# Mutating an antibody Fv against a Streptomyces DUF6233 protein

The binder covers a mostly looped surface of a DUF6233 domain-containing protein from an unclassified Streptomyces. The site comprises a helix end with its proline-rich continuation, a long loop rich in acidic residues, and a short segment near the C-terminus. All structures and binding outcomes here are computed predictions, and none is an experimental measurement.

Target sequence: MTGQPDPEPTTAERLQMLQFLLRVQLQQVEQTRRWIEAAEREVQEEQRRQERAAQPPPEWVAQNGVGAGPPTIHTTLGDSADTCWDAEVDYARVRPISREQALRALTVEGAYPCIQCRPDTVLGLL

Starting Fv: VH: EVQLVESGGGLVQPGGSLRLSCAASGFTFSYSNMVWVRQAPGKGLEWVAFIKYVGGSKYYADTMKGRFTISRDNSKNTLYLQMNSLRAEDTAVYYCTRLGYSGNPRPVWGQGTLVTVSS VL: DIQMTQSPSSLSASVGDRVTITCSASSSSNSLYWYQQKPGKSPKPWIYRTSNLDSGVPSRFSGSGSGTDFTLTISSLQPEDFATYYCQHLYGNSFTFGQGTKVEIK

Predicted complex (target, then binder):
């Protein structure tokens, strides 16, 4: 078979080829960095999920609205299956609170009782 | 890896008794609310009983008429269903489910265990 | 107890069709769950709290609704979607399933 090689590149062509290769490699490095950042976020999310699962569920929770509106109060102590909030979706807006804080929030501070888990009923507020 | 594995199903005569077990793993069982659900052959899904982790409060579907008792043993990570005075209409696959814990509304289901009530 | 009416009870459709399943509850203001079940298998969680897809559920599925009326929609039916779908209403300690909708190949 004819093993006729392509003409050898000039020194300038070799430089251009090396410069092109460097650009491709830098693009690959940047893409790998983006993949690493996404993977790190996934690991952090999994670790938070595991930490929540290892803790006793909070008895009372305040869930802030998107804006400056009043929070919604939830409880795990009533008759409900505790499905009215999602720590993975709402975690930045959800915080554990004490019974006294829940009572004050509902009676003084204008918070809304969750209609599913009914913290108002559990607290005897009707 | 979250798993629920039911056992204790089998063939039993009308009026008999059976105890189902559900072994839980991969999550903190003692903080979890647990449910039994059944499905008769060729039929839809029907909830049976619910037990909360807090205080162990127990709730039953009206159709169980006080014949079934849900219970749990947190030291063994096991959910139970004691079924008494069994009837033909209790023939079903019985599923163990985890529903709601620590702000996690996503349910988990076992593979089920078959209970057949026949003379 | 809360009553659930799921419609239709069965349907036949071709691959690529848009499929809509509805679920109506006797009491309002509750979140709804959807399950997919194939013969001989346990129900698989599919949609939780009305519109959130469970892990691994394809984006062609969507859930919507409020009050007493809820829908599950498959935008372009695929061969692996032929199954029975159940809705489930959960309010407090009351658990109620719809009767199921069997989706079959035409």
């Amino acid at each position: 078979m004819t093993g006729q090689p392509d003409p050898e590149p000039t020194t300038a062509e070799r430089l251009q080829m090396l410069q092109f290769l460097l650009r491709v490699q830098l693009q690959q490095v940047e893409q790998t960095r983006r993949w690493i950042e996404a993977a790190e976020r996934e690991v952090q999310e999994e670790q938070r999920r595991q930490e929540r699962a290892a803790q006793p569920p909070p008895e009372w929770v305040a869930q802030n609205g998107v804006g400056a509106g009043p929070p919604t109060i939830h409880t795990t102590l009533g008759d409900s299956a505790d499905t009215c909030w999602d720590a993975e979706v709402d975690y930045a807006r959800v915080r554990p609170i004490s019974r006294e804080q829940a009572l004050r929030a509902l009676t003084v501070e204008g918070a809304y009782p969750c209609i599913q888990c009914r913290p108002d009923t559990v607290l005897g507020l009707l | 890896e979250v798993q629920l594995v039911e056992s204790g199903g089998g063939l039993v005569q009308p009026g008999g008794s059976l105890r189902l077990s559900c072994a839980a793993s991969g999550f903190t069982f003692s903080y979890s609310n647990m449910v039994w659900v059944r499905q008769a052959p060729g039929k839809g899904l029907e909830w049976v009983a619910f037990i909360k982790y807090v205080g162990g409060s127990k709730y039953y579907a009206d159709t169980m008429k006080g014949r079934f008792t849900i219970s749990r043993d947190n030291s063994k990570n096991t959910l139970y269903l004691q079924m008494n005075s069994l009837r033909a209409e209790d023939t079903a696959v019985y599923y163990c489910t985890r529903l709601g814990y620590s702000g996690n509304p996503r349910p988990v289901w076992g593979q089920g265990t078959l209970v057949t009530v026949s003379s | 107890d809360i009553q659930m009416t799921q419609s239709p009870s069965s349907l036949s459709a071709s691959v690529g069709d848009r499929v809509t399943i509805t679920c109506s509850a006797s009491s309002s203001s509750n979140s709804l769950y959807w399950y997919q079940q194939k013969p001989g298998k346990s129900p698989k969680p599919w949609i939780y709290r009305t519109s959130n897809l469970d892990s691994g559920v394809p984006s062609r599925f969507s859930g919507s609704g409020s009050g007493t009326d809820f829908t599950l929609t498959i935008s372009s039916l695929q061969p692996e979607d032929f199954a029975t779908y159940y809705c489930q209403h959960l309010y407090g300690n009351s658990f109620t399933f719809g009767q199921g909708t069997k989706v079959e190949i035409k």

The prefixes H: and L: mark the binder's heavy and light chains, each numbered sequentially rather than by an antibody scheme. Target residues carry no prefix. Each variant is made from, and compared with, the best design so far, called the baseline.

## L:R49→K

Predicted binding with L:R49→K worsens sharply. In CDR-L2, the arginine hydrogen-bonds to the C84 backbone, lies against W85 and forms a salt bridge with D90. The lysine variant cannot be placed reliably on the target. Lysine keeps the charge, so the position probably depends on the reach and flat, multi-donor shape of the guanidinium group.

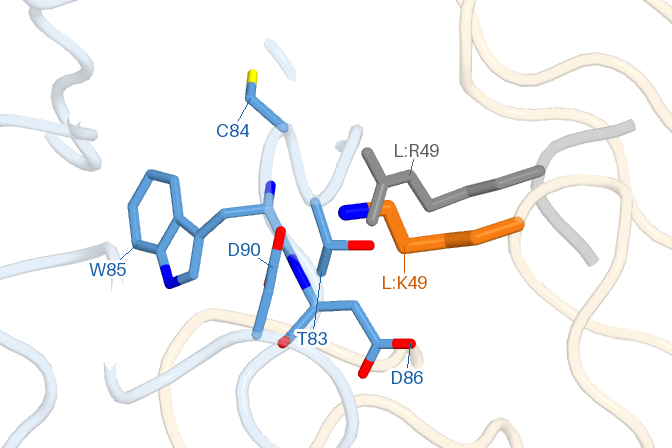
L:R49→K near C84, W85 and D90, with the old side chain in gray, the new one in orange and target residues in blue. In every panel, a dashed line is a polar contact in that particular model; the text goes by what most predictions agree on, which may be fewer bonds.

## H:G103→Y

When H:G103→Y is introduced, predicted binding declines steeply. This CDR-H3 glycine makes a backbone-to-backbone hydrogen bond with A87, and the tyrosine variant has no dependable bound arrangement. Such a close main-chain approach may leave no room for a ring, or may need glycine's flexibility.

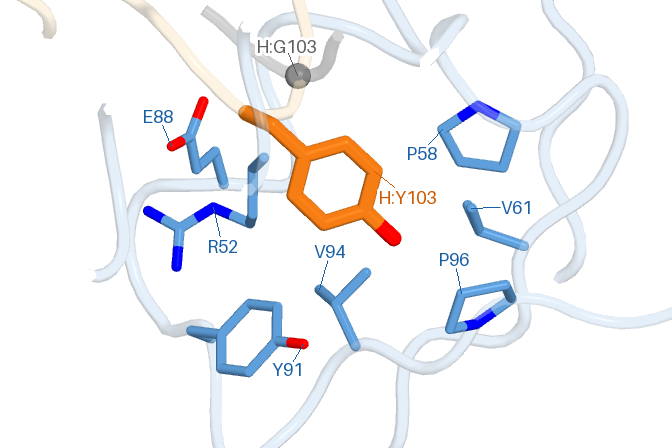
H:G103→Y with target residues including R52, E88 and Y91.

## H:Y31→F, H:L99→A and H:R106→K

Relative to the baseline, H:Y31→F, H:L99→A and H:R106→K make the predicted interaction much weaker. Originally, H:Y31 in CDR-H1 rests on Q55, P56 and P57, while in CDR-H3 H:L99 contacts A81 and H:R106 pairs with D86 and E88. The variant yields no trustworthy complex. It removes a hydroxyl, nonpolar bulk and a guanidinium group at once, so the cause cannot be singled out.

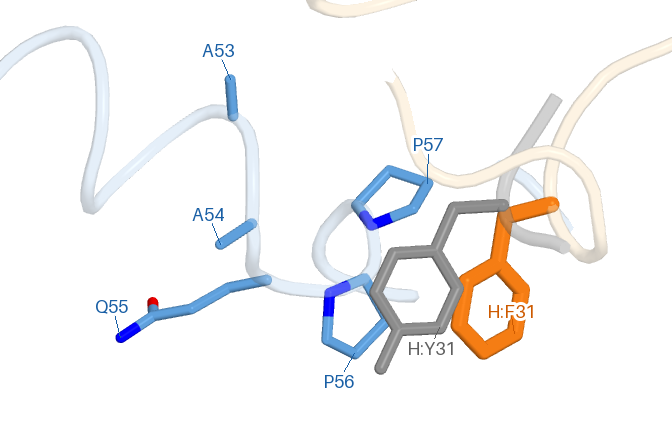
H:Y31→F beside the target stretch from A53 to P57.

## L:N93→T

L:N93→T is predicted to be binding-neutral. The CDR-L3 asparagine only grazes D79 and S80, whereas threonine sits against D79. Elsewhere, L:R49 gains packing with C84 and loses its D90 salt bridge, which suggests that this charge pair is only part of the arginine's value. The mutation is not kept.

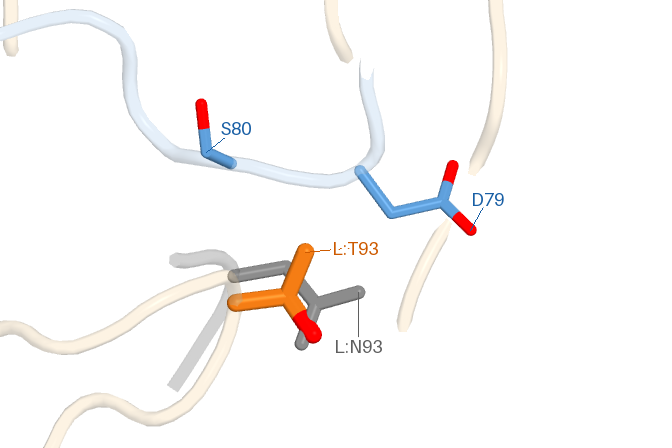
L:N93→T next to D79 and S80.

## H:Y31→L, L:Y48→S and L:Y91→M

Together, H:Y31→L, L:Y48→S and L:Y91→M are strongly destabilizing for predicted binding. In the baseline, H:Y31 covers Q55 to P57, the framework residue L:Y48 hydrogen-bonds to D86, and L:Y91 in CDR-L3 brushes I115 and Q116. No credible binding mode emerges for the variant. Lost aromatic surface is a plausible cause, but no single tyrosine can be blamed.

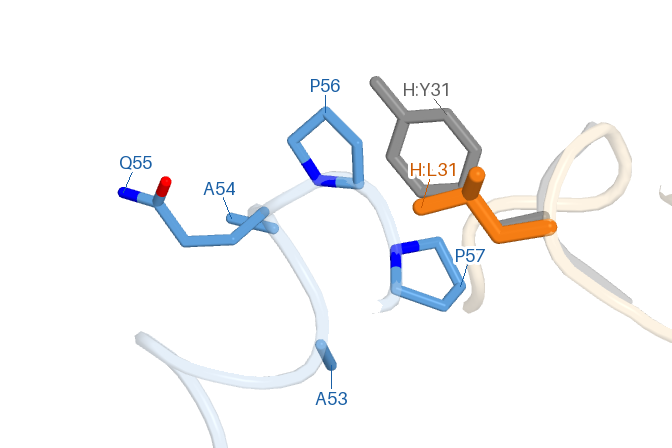
H:Y31→L near Q55, P56 and P57, with the variant laid onto the earlier design's pose.

## L:L90→I

The L:L90→I variant is predicted to bind the target better. Leucine in CDR-L3 sits against A81, while isoleucine makes only marginal contact with A81, T83 and Q116, so its own contacts do not explain the gain.

Around it, L:S31 gains a hydrogen bond to the T83 backbone, L:R49 packs against D86, and L:Y91 meets Q116. The H:G103 bond to A87 is lost, as are the links from H:R106 and L:Y48 to D86. The β-branched side chain may reseat the light chain on the loop. This variant becomes the baseline.

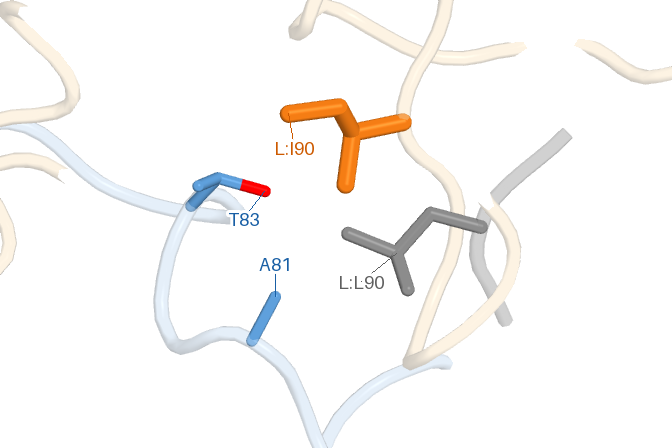
L:L90→I beside A81 and T83.

## H:V54→A, H:Y101→R and L:Y48→R

Predicted binding with H:V54→A, H:Y101→R and L:Y48→R improves. In CDR-H2, H:V54 skims T76 and L77, and alanine has no persistent contact. In CDR-H3, H:Y101 hydrogen-bonds to the A53 backbone and rests on P57; arginine keeps P57, lies along R52 and bonds to the R52 and Q55 backbones. L:R48 turns slight contact with D86 and V89 into salt bridges with D86 and E88.

H:Y53 also gains a hydrogen bond to T76, and H:S102 packs against D82. Arginine suits both the exposed carbonyls of a helix end and an acidic loop, although this variant cannot apportion the credit. All three mutations are carried forward.

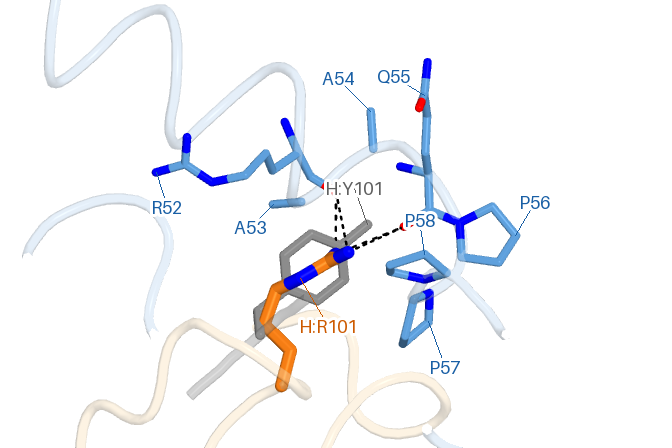
H:Y101→R along the target stretch from R52 to P58.

## H:K52→Y

When H:K52→Y enters the baseline, predicted binding falls sharply. The CDR-H2 lysine donates hydrogen bonds to the backbones of T76, G78 and S80 and forms a salt bridge with D82. With tyrosine, the complex cannot be modelled with confidence. The loop appears to cradle a compact ammonium group, which a bulky, neutral ring cannot imitate.

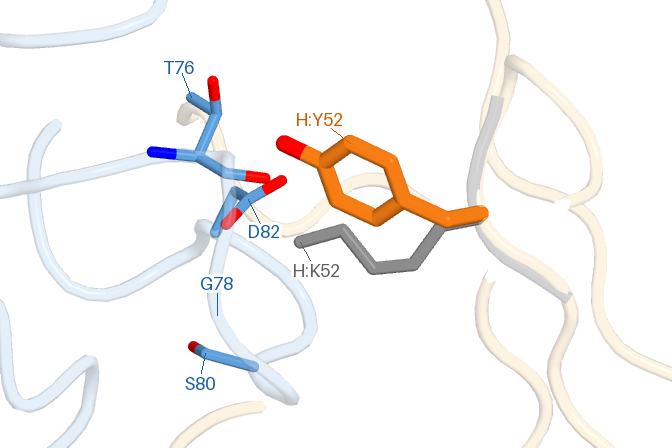
H:K52→Y among T76, G78, S80 and D82, with the variant laid onto the earlier design's pose.

## L:Y91→F

Relative to the baseline, L:Y91→F makes the predicted interaction neither stronger nor weaker. Tyrosine lies against Q116, and phenylalanine against both I115 and Q116, while L:S31 loses its hydrogen bond to T83. The hydroxyl seems dispensable here. The baseline retains tyrosine.

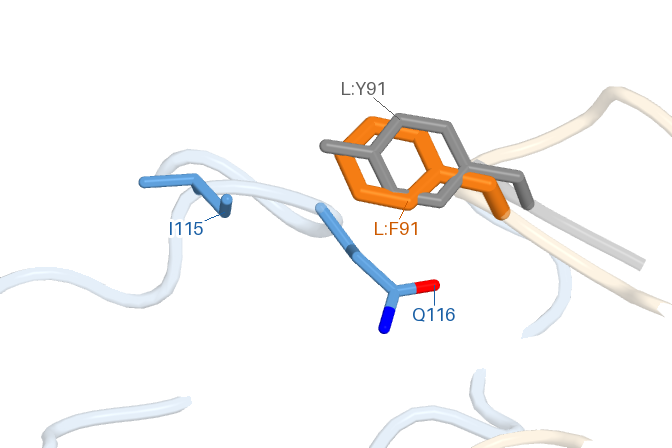
L:Y91→F next to I115 and Q116.

## H:Y53→I

H:Y53→I is a large loss for predicted binding. This CDR-H2 tyrosine rests on P57 and hydrogen-bonds to T76, connecting the proline-rich segment to the long loop. The isoleucine variant finds no reliable placement. Aromatic faces pair well with proline, and a shorter aliphatic side chain probably cannot span the same gap.

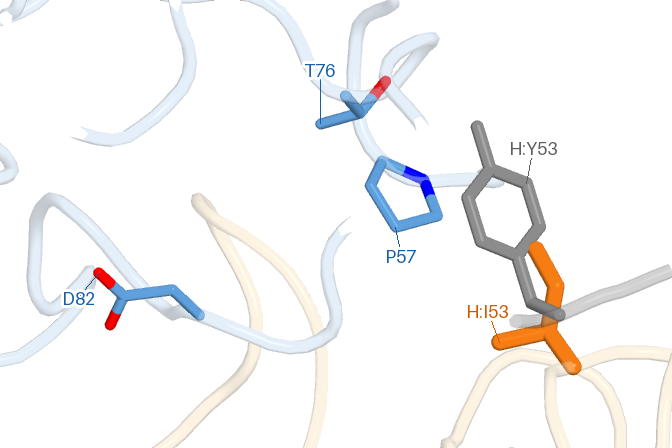
H:Y53→I with P57, T76 and D82.

## H:G55→R

H:G55→R is predicted to stabilize binding. The CDR-H2 glycine has no lasting target contact, and arginine only brushes L77. Elsewhere, H:S102 gains packing with P57, L:N93 meets S80, and L:R49 bonds to the C84 backbone. H:N33 loses its bond to the A81 backbone, H:F50 its S80 contact, and H:Y53 its bond to T76.

The arginine's direct contact does not account for the result; added positive charge near an acidic loop, or a shift in CDR-H2, may contribute. The mutation joins the baseline.

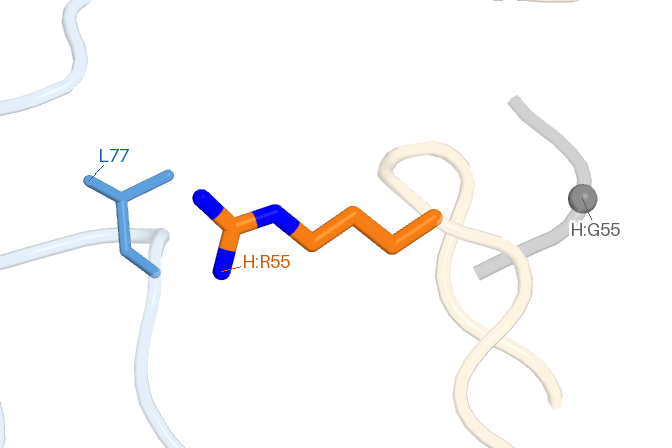
H:G55→R near L77, with the old binder laid onto the new pose.

## H:Y59→L, H:L99→F and H:R101→K

The variant with H:Y59→L, H:L99→F and H:R101→K is predicted to bind far worse. H:Y59 in CDR-H2 lies against D79 and hydrogen-bonds to it, whereas leucine merely skims D79 and A81. H:F99 loses the leucine's contact with T83. H:K101 keeps P57 but not the bonds to the R52 and Q55 backbones.

H:T28 also loses its bond to A53, H:G103 its bond to D82, and H:P105 its T83 contact. H:S57 now bonds to D79, and L:R48 regains salt bridges with D86 and E88 that had lapsed in the baseline. These gains apparently cannot offset the losses, for which no mutation is individually implicated.

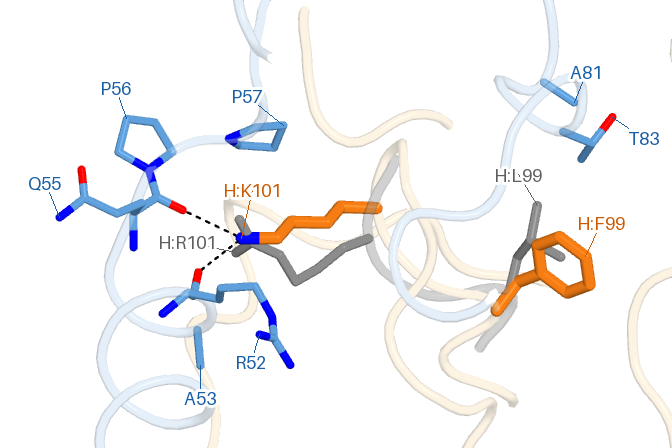
H:R101→K and H:L99→F with target residues including R52, Q55, P57, A81 and T83.

## H:R101→Y

Predicted binding with the reversion H:R101→Y worsens. Tyrosine keeps the P57 contact but gives up the bonds to the R52 and Q55 backbones. Neighbouring H:S102 loses its packing with P57 and T76 and its bond to D82, although H:N33 gains bonds to A81 and D82 and H:F50 returns to S80.

This variant isolates the position and supports a contribution from arginine itself, probably through binding the helix end and positioning CDR-H3. The baseline stands.

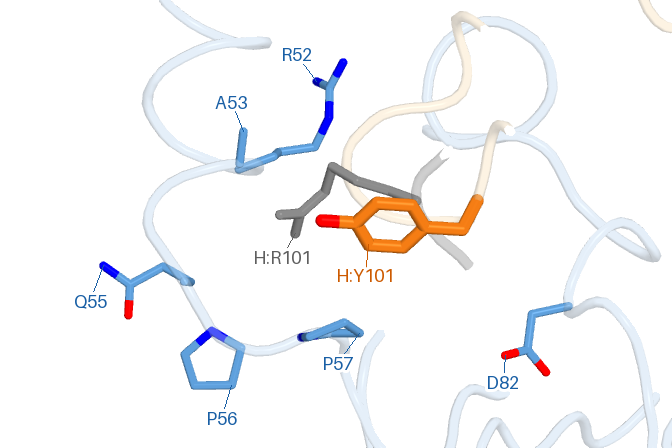
H:R101→Y with R52, Q55, P57 and D82.

## H:S102→T

When H:S102→T is introduced, predicted binding declines. The CDR-H3 serine fits among P57, T76 and D82 and hydrogen-bonds to D82; threonine contacts P57 and W85 instead. H:G103 loses its backbone bonds to D82 and A87, and H:L99 leaves T83, while H:N33 engages A81 and D82 and H:F50 meets S80. The added methyl group probably displaces the loop from a tight space, and serine stays.

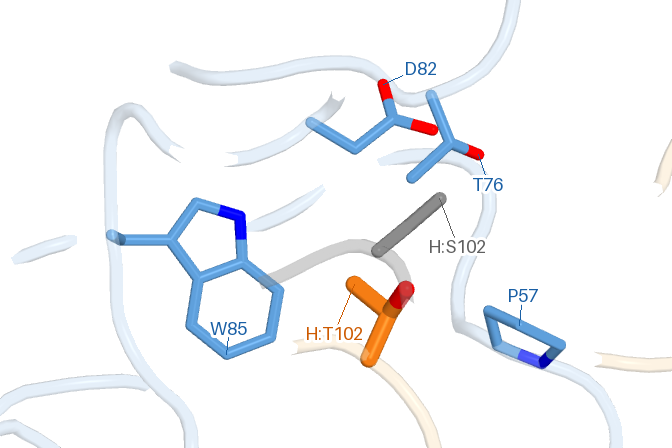
H:S102→T among P57, T76, D82 and W85.

## H:Y59→F, H:R101→L and L:Y33→F

Relative to the baseline, H:Y59→F, H:R101→L and L:Y33→F weaken the predicted interaction. H:F59 stays against D79 but lacks the hydrogen bond. H:L101 gives up R52, Q55 and P57 and only grazes D82. In CDR-L1, either ring at L:33 makes slight contact with T83.

H:S102 again loses its contacts with P57, T76 and D82, while H:Y31 gains A54 and H:N33 bonds to A81 and D82. The resemblance to H:R101→Y points to the missing arginine, though the removed hydroxyls may also matter. None of these mutations is kept.

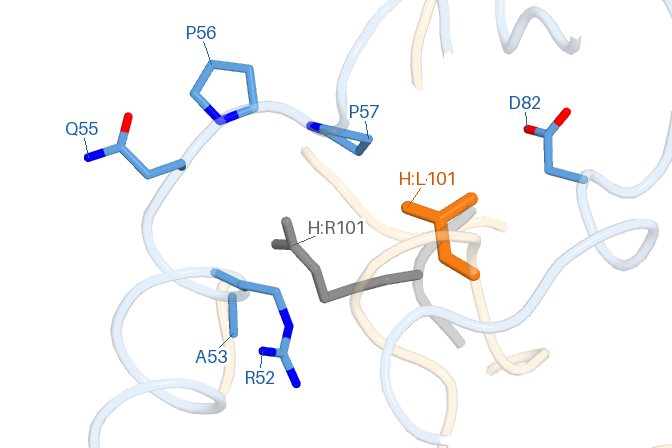
H:R101→L with R52, Q55, P57 and D82.

## L:G92→R

L:G92→R leaves predicted binding about the same. The main chain of this CDR-L3 glycine hydrogen-bonds to the A81 backbone and to Q116. Arginine preserves these bonds, adds others to the I115 and Q116 backbones, and lies along Q116, while L:N93 loses S80. The cost of ordering a long, flexible side chain may cancel the new contacts. Glycine is retained.

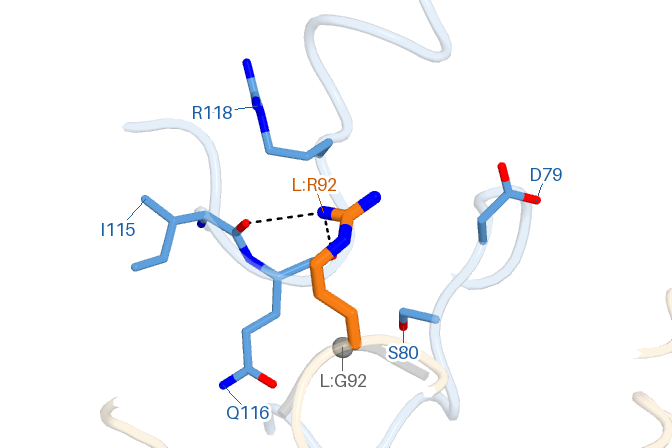
L:G92→R near D79, S80, I115, Q116 and R118.

## The final design

The best design overall carries H:V54→A, H:G55→R, H:Y101→R, L:Y48→R and L:L90→I. It is predicted to bind far better than the starting Fv, with moderate confidence in the modelled interface.

Final Fv: VH: EVQLVESGGGLVQPGGSLRLSCAASGFTFSYSNMVWVRQAPGKGLEWVAFIKYARGSKYYADTMKGRFTISRDNSKNTLYLQMNSLRAEDTAVYYCTRLGRSGNPRPVWGQGTLVTVSS VL: DIQMTQSPSSLSASVGDRVTITCSASSSSNSLYWYQQKPGKSPKPWIRRTSNLDSGVPSRFSGSGSGTDFTLTISSLQPEDFATYYCQHIYGNSFTFGQGTKVEIK

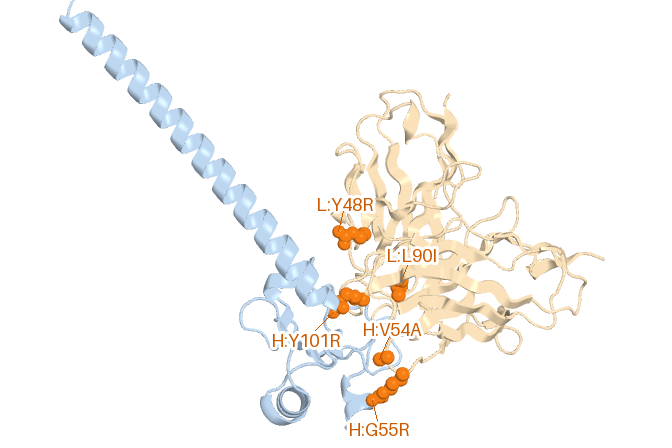
The whole final complex, with the target in pale blue, the binder in pale orange and the side chains that differ from the start as orange spheres.

## What this target wants from a binder

The predictions favor specific cationic side chains that reach the target's backbone carbonyls: lysine at H:52 for the T76 to D82 loop, arginine at L:49 for the T83 to D90 stretch, and arginine at H:101 for R52 and Q55. They also favor tyrosine at H:53 against P57, and small residues, H:S102 and H:G103, where CDR-H3 approaches D82 and A87.

Isoleucine at L:90 and arginine at H:55 are preferred, apparently for indirect reasons. H:Y31, H:Y59, H:L99 and H:R106 make interface contacts and are reasonable to retain, but they are changed only in combinations. The separate value of H:A54 and L:R48 is likewise unresolved. L:91 to L:93 tolerate the single mutations tried there, without predicted benefit.

The changes to avoid are lysine for arginine at L:49, loss of the H:K52 or H:R101 side chains or the H:Y53 ring, and added bulk at H:102 or H:103. Extra contacts alone do not ensure better predicted binding.